Interviewer: The target is bacterial holo-[acyl-carrier-protein] synthase: MTNIGIDLVKISRIQHAVERWGDRFLKRVFSSQEIDYCYQKKGRAIYASLAARFAAKEAFIKAVSEHVQEPVSWKDCEIGILEGGKPTLLVSECFRKQLFDANLQVSLSHDGDYAIALVFLNIQSHK

The starting antibody Fv: VH: QVQLQQPGAELVKPGASVKLSCKASGYTFTQFIMHWVKQRPGHGLEWIGEIVPLLDLPNYNEKIQKKATLTADKSSSTAFMQLSSLTSEDSAVYYCARSENLEYPDVWGAGTTVTVSS VL: DILLTQSPAILSVSPGERVSFSCRASQSVSDYLHWYQQRTNGSPRLLIKYASESVSGIPSRFSGSGSGTDFTLSINSVESEDIANYYCQQGYSVQLTFGSGTKLEIK

Co-folded model of the target and the binder:
Amino acid sequence: MTNIGIDLVKISRIQHAVERWGDRFLKRVFSSQEIDYCYQKKGRAIYASLAARFAAKEAFIKAVSEHVQEPVSWKDCEIGILEGGKPTLLVSECFRKQLFDANLQVSLSHDGDYAIALVFLNIQSHK
Amino acid sequence: QVQLQQPGAELVKPGASVKLSCKASGYTFTQFIMHWVKQRPGHGLEWIGEIVPLLDLPNYNEKIQKKATLTADKSSSTAFMQLSSLTSEDSAVYYCARSENLEYPDVWGAGTTVTVSS
Amino acid sequence: DILLTQSPAILSVSPGERVSFSCRASQSVSDYLHWYQQRTNGSPRLLIKYASESVSGIPSRFSGSGSGTDFTLSINSVESEDIANYYCQQGYSVQLTFGSGTKLEIK
Repeated sequence: MTNIGIDLVKISRIQHAVERWGDRFLKRVFSSQEIDYCYQKKGRAIYASLAARFAAKEAFIKAVSEHVQEPVSWKDCEIGILEGGKPTLLVSECFRKQLFDANLQVSLSHDGDYAIALVFLNIQSHK
Repeated sequence: QVQLQQPGAELVKPGASVKLSCKASGYTFTQFIMHWVKQRPGHGLEWIGEIVPLLDLPNYNEKIQKKATLTADKSSSTAFMQLSSLTSEDSAVYYCARSENLEYPDVWGAGTTVTVSS
Repeated sequence: DILLTQSPAILSVSPGERVSFSCRASQSVSDYLHWYQQRTNGSPRLLIKYASESVSGIPSRFSGSGSGTDFTLSINSVESEDIANYYCQQGYSVQLTFGSGTKLEIK
């Protein structure tokens, strides 16, 4: 069984939120690892990287919503970086168990004032 | 003159849903946060959650059973709270309240009195 | 979850007296502690922010003090319009909480 979530986010809206609300906004949405990774970048690339991760979390929620029994928090999904810079999804143990350790994949991109994320969910049936 | 306009009352039947509105005026809606607070008769204040309208980003009180869904319409400067599966324990006044910085509400609406009865 | 305990539940004083309201947090909230007044049939009104900072439009008879876990709201000369419930609220956590409240009565 497969499902797809997609989300598109204005980078400037993420930038405005960070400028307005600072660390309290960041820590509410992103893990410390995500924040540290994004802030290694410079200038606009910081906000593009944050926006892409925000989009990925939204895309994850859309992809899994019919397969979980409670609302998904933004911190139930974290975007990690594999060797070579490839993004990956790290999911909280509670939801990982509900999804039967399903194969989750993520792809991120940005251009102009937009960041986009796609999450691919593949649940392997055991029945 | 910052104002948060809420309907005065809603009468609903058990098991039903209601969608409460909070229309903001006198400030830039997307530069602030909207909180929702419950107060049962003779009781104190209970924080339900908040929404960041700029991002359509809610955050809910983790210590209570989730009955609320928070949304915002940026074009009408209106925040919404939908309450579902209502019981008599949901009869209360529901306030919306604005905050600048995710830390404390500074301007409050007059509240909507929700009465759940058959 | 940060619990805010207010004591006593009811304060009864004469006009012109000084009164103090106590709020205790279950863990440190630094100075992210705020105070509200709610008159009967009214909405809450912000009185003090960040433990001790004044709020525009609030009478100078209201003041706040404390940090960490122990906080006090004071009215240096109580007036009849001060009959209300008083609540503390912490904003240290992203999970906001309110205290149980203290009712002020005037003899």

Designer: All structures and binding effects here are computed predictions, not measurements.

Interviewer: Numbering each chain sequentially, take VH leucine 102 to phenylalanine, in CDR-H3. Is predicted binding stronger or weaker?

Designer: Far stronger, so this becomes the working design. Both side chains sit against the target's Trp21, Arg24, Phe25 and Arg28, but a flat ring probably fits those aromatics and arginines better. VH Glu100 also gains a salt bridge to target Arg20, while VH Asn59 leaves Arg28.

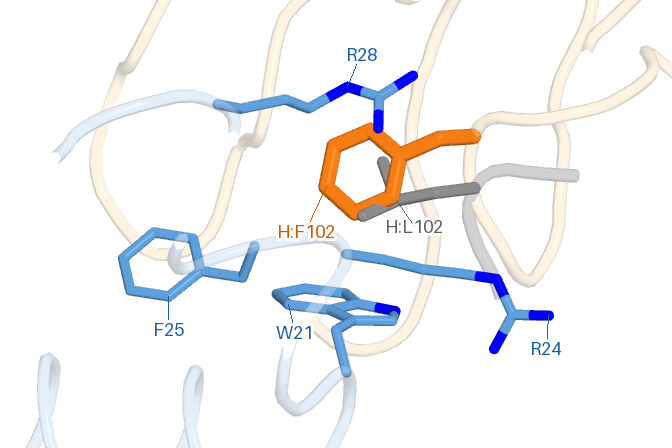
VH leucine 102 to phenylalanine beside Trp21, Arg24, Phe25 and Arg28, with the old side chain gray, the new orange and target residues blue. Only one of the repeated predictions is pictured each time, with dashes for its possible hydrogen bonds; the text goes by what most predictions agree on, which may be fewer bonds.

Interviewer: Does VH asparagine 101 to tyrosine, next door, lower predicted affinity?

Designer: Yes, sharply. Asn101 only grazes the target's Trp21 and Arg24. With tyrosine, no reliable binding arrangement emerges, so crowding is only a guess.

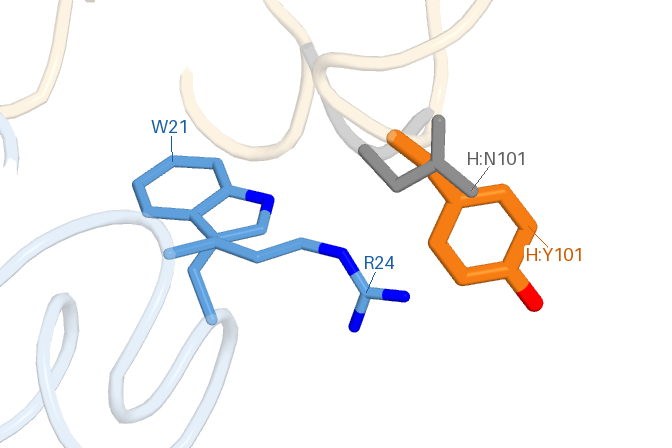
VH asparagine 101 to tyrosine, overlaid on the earlier pose, near target Trp21 and Arg24.

Interviewer: True or false: VH isoleucine 33 to tyrosine, in CDR-H1, is predicted to favor binding.

Designer: False; it strongly disfavors it. Ile33 rests against target Trp21, whereas the tyrosine candidate cannot be placed with confidence. The spot may be too tight for a long, hydroxyl-tipped ring.

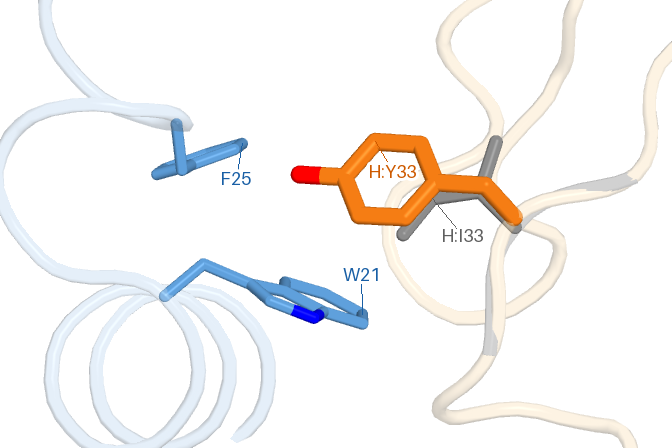
VH isoleucine 33 to tyrosine, overlaid on the earlier pose, near target Trp21 and Phe25.

Interviewer: Does VH leucine 54 to glutamine, in CDR-H2, help or harm predicted binding?

Designer: It harms it badly. Leucine lies along the target helix at Arg13, His16 and Ala17. Glutamine just brushes Arg13, and VH Glu100 loses its salt bridge. This surface seems to need nonpolar cover.

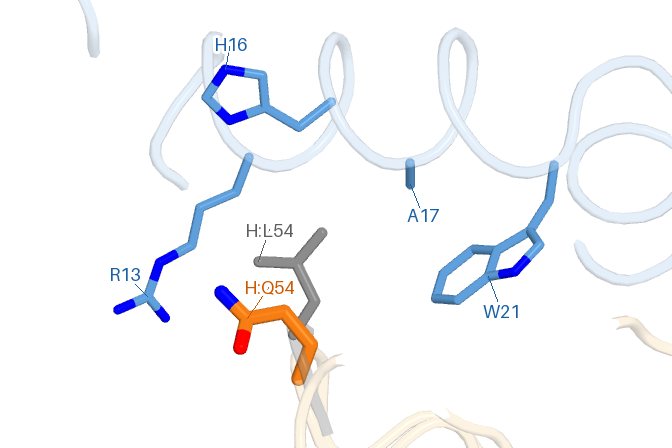
VH leucine 54 to glutamine beside target Arg13, His16, Ala17 and Trp21.

Interviewer: In the same loop, does VH leucine 57 to isoleucine give a stronger or weaker predicted binder?

Designer: A weaker one. Isoleucine keeps the target's Phe25, Phe54 and Trp74 and adds Val29, but VH Leu55 loses touch with Phe54. Branching nearer the backbone may disturb how the neighbors fit together.

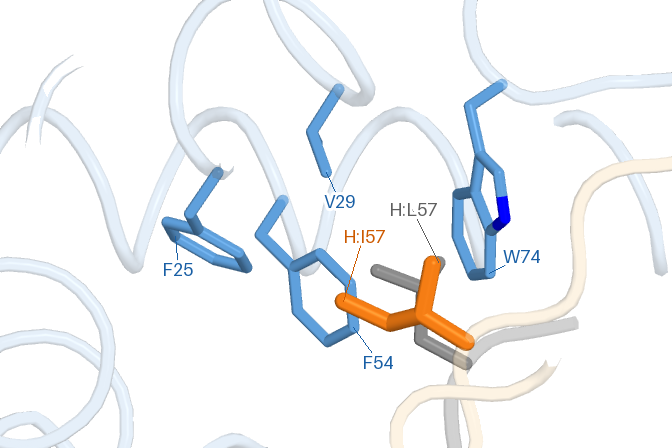
VH leucine 57 to isoleucine among target Phe25, Val29, Phe54 and Trp74.

Interviewer: Is less affinity expected with VH leucine 55 to phenylalanine?

Designer: No, about the same, so leucine stays. The ring keeps the target's Arg13, Ile14, Phe25 and Phe54 and reaches Ala17, which VH Leu54 gives up. VH Glu50 gains contact with target Arg28, while VH Glu100 loses its salt bridge. The changes may cancel.

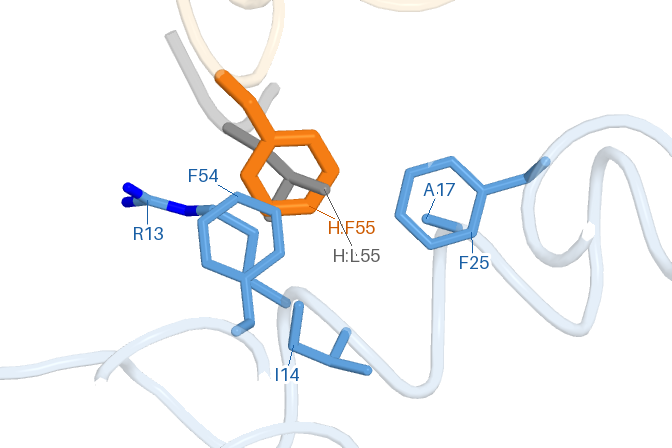
VH leucine 55 to phenylalanine among target Arg13, Ile14, Ala17, Phe25 and Phe54.

Interviewer: True or false: combining VH leucine 55 to phenylalanine with leucine 57 to isoleucine favors modelled binding.

Designer: False; it disfavors it. Phe55 again takes target Ala17 from VH Leu54, and Ile57 now misses target Phe25. The single mutations point to isoleucine as the likelier liability.

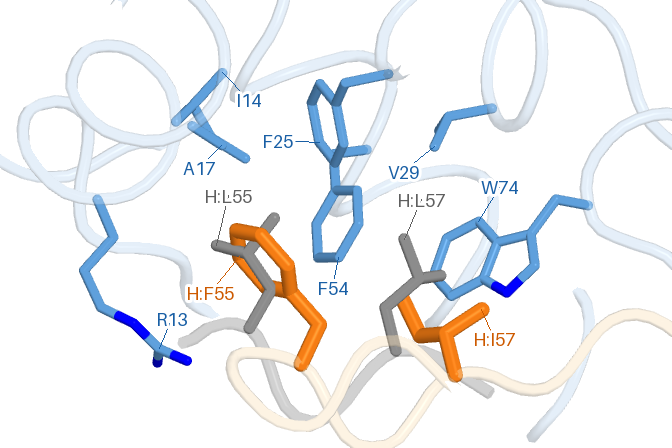
VH leucine 55 to phenylalanine and leucine 57 to isoleucine near target Ile14, Ala17, Phe25, Phe54 and Trp74.

Interviewer: Tell me plainly, is VH proline 58 to arginine predicted to help or harm?

Designer: It helps, and joins the working design. Proline's backbone hydrogen-bonds to target Trp74. Arginine preserves that bond and adds a salt bridge to target Glu58, the likely source of the gain.

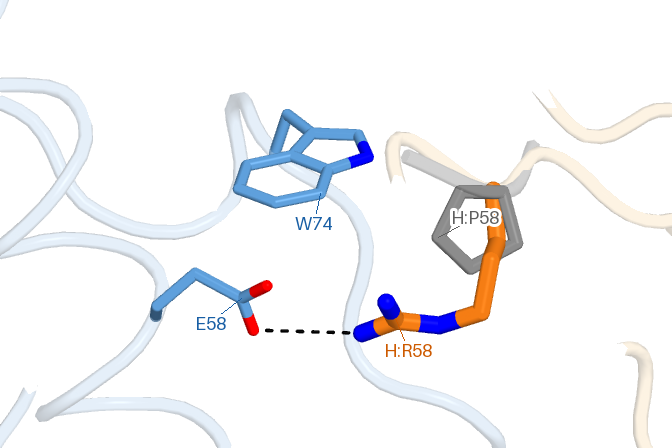
VH proline 58 to arginine beside target Glu58 and Trp74.

Interviewer: What about VH aspartate 56 to arginine with arginine 58 to glutamine: stronger or weaker?

Designer: Weaker, by prediction. Asp56 skims the target's Glu58 and Trp74, while Arg56 finds no stable partner. Gln58 retains the backbone bond but forfeits the salt bridge. Moving the positive charge apparently fails to replace that pairing, though neither mutation is isolated.

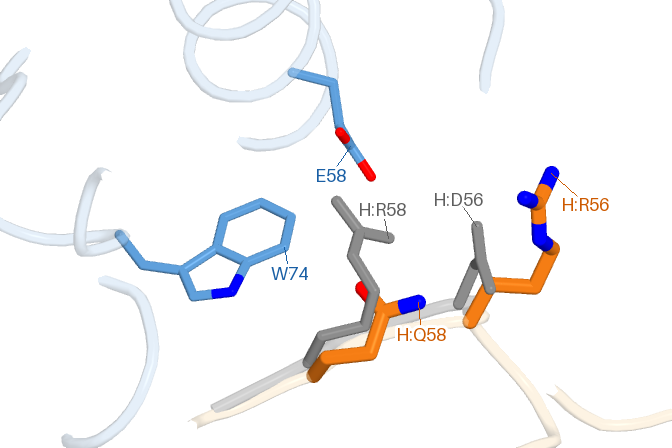
VH aspartate 56 to arginine and arginine 58 to glutamine near target Glu58 and Trp74.

Interviewer: Does VH phenylalanine 102 to histidine retain less predicted affinity?

Designer: Yes, much less. Histidine still meets the target's Trp21 and Arg28, even hydrogen-bonding to the latter, and VL Tyr92 gains a backbone bond to target Arg24. But the ring no longer packs against Arg24 or Phe25. Polar bonds seem a poor substitute for the hydrophobic contact leucine and phenylalanine both supply.

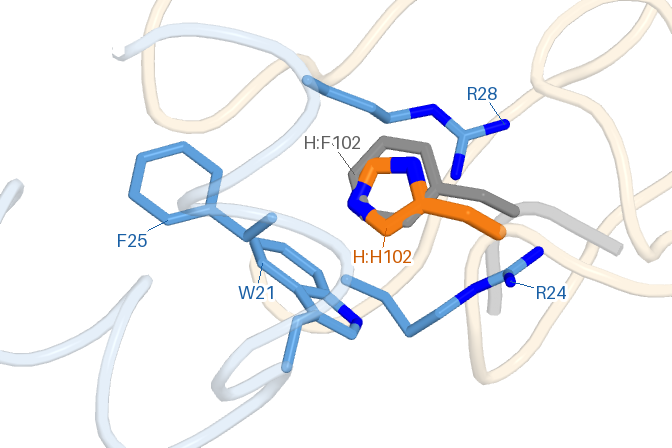
VH phenylalanine 102 to histidine beside target Trp21, Arg24, Phe25 and Arg28.

Interviewer: True or false: VH glutamine 31 to glutamate with glutamate 103 to aspartate favors predicted binding.

Designer: True, and both carry forward. Glu31 keeps glutamine's backbone bond to target Arg20, adds a salt bridge there, packs against Arg20 and His16, and hydrogen-bonds to the histidine. The shorter Asp103 loses packing with target Arg24 but keeps their salt bridge. Acids suit this basic helix, though I cannot divide the credit.

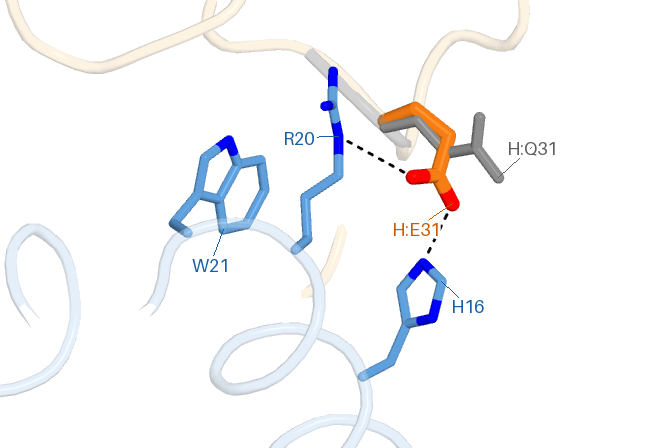
VH glutamine 31 to glutamate near target His16, Arg20 and Trp21.

Interviewer: Does VH isoleucine 33 to phenylalanine with VL tyrosine 32 to glutamine help or harm?

Designer: The pair harms predicted binding. Phe33 touches target Trp21 as isoleucine does, but in CDR-L1, Gln32 nearly abandons the tyrosine's contact with target Arg24. Either that loss or the added bulk at 33 could be responsible.

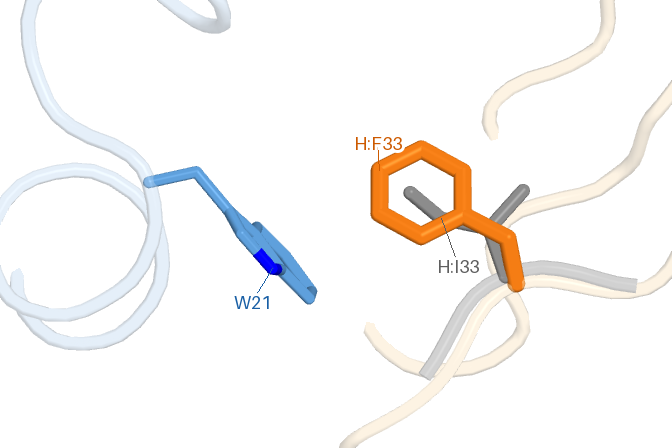
VH isoleucine 33 to phenylalanine beside target Trp21.

Interviewer: Is VH leucine 55 to valine a stronger or weaker binder in the prediction?

Designer: Stronger, so the working design takes it. Valine meets the same target residues, Arg13, Ile14, Phe25 and Phe54, so the contacts don't explain the gain. With phenylalanine neutral earlier, extra bulk seems unnecessary here.

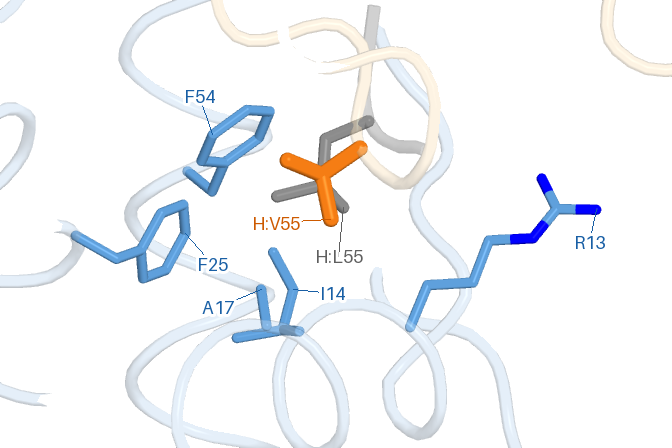
VH leucine 55 to valine among target Arg13, Ile14, Ala17, Phe25 and Phe54.

Interviewer: Does VH threonine 30 to valine cost any predicted affinity?

Designer: No, it is about level, and threonine stays. Both only graze target Trp21, so swapping a hydroxyl for a methyl probably matters little.

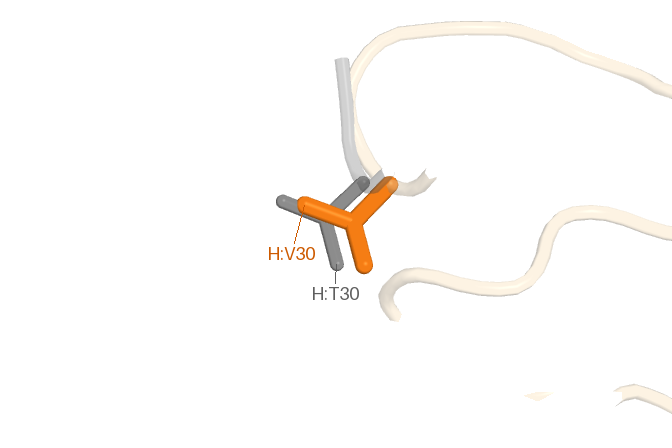
VH threonine 30 to valine, with no target residue close enough to draw.

Interviewer: Which design comes out best overall?

Designer: The one with VH Glu31, Val55, Arg58, Phe102 and Asp103. Its interface is confidently modelled, and it is predicted to bind far better than the start: VH: QVQLQQPGAELVKPGASVKLSCKASGYTFTEFIMHWVKQRPGHGLEWIGEIVPLVDLRNYNEKIQKKATLTADKSSSTAFMQLSSLTSEDSAVYYCARSENFDYPDVWGAGTTVTVSS VL: DILLTQSPAILSVSPGERVSFSCRASQSVSDYLHWYQQRTNGSPRLLIKYASESVSGIPSRFSGSGSGTDFTLSINSVESEDIANYYCQQGYSVQLTFGSGTKLEIK

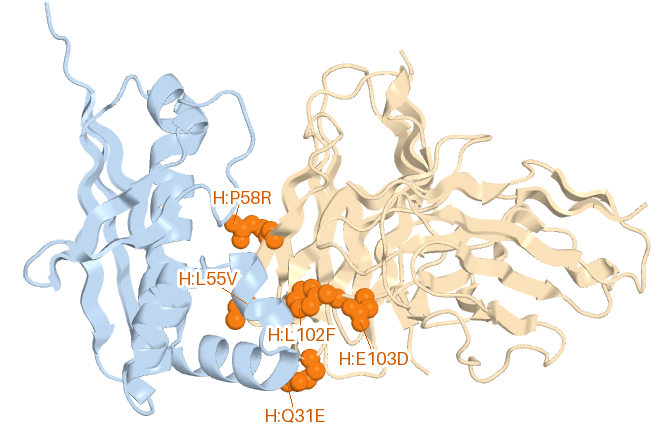
The final complex, with the target pale blue, the binder pale orange and side chains that differ from the start as orange spheres.

Interviewer: What does this target want from a binder?

Designer: The predictions favor a hydrophobic core edged with matched charges. VH 102 does best with phenylalanine against the target's Trp21, Phe25, Arg24 and Arg28, with VH Ile33 also on Trp21. VH Leu54, Val55 and Leu57 give aliphatic cover from the target's Arg13 helix across to Phe54 and Trp74. Around them, acids at VH 31, 50 and 103 pair with target Arg20, Arg28 and Arg24, and VH Arg58 pairs with target Glu58.

The predictions argue against glutamine at VH 54, histidine at 102, tyrosine at 33 or 101, and isoleucine at 57. More tentatively, since the evidence comes from paired mutations, they favor keeping VL Tyr32 and leaving the positive charge at VH 58 rather than 56.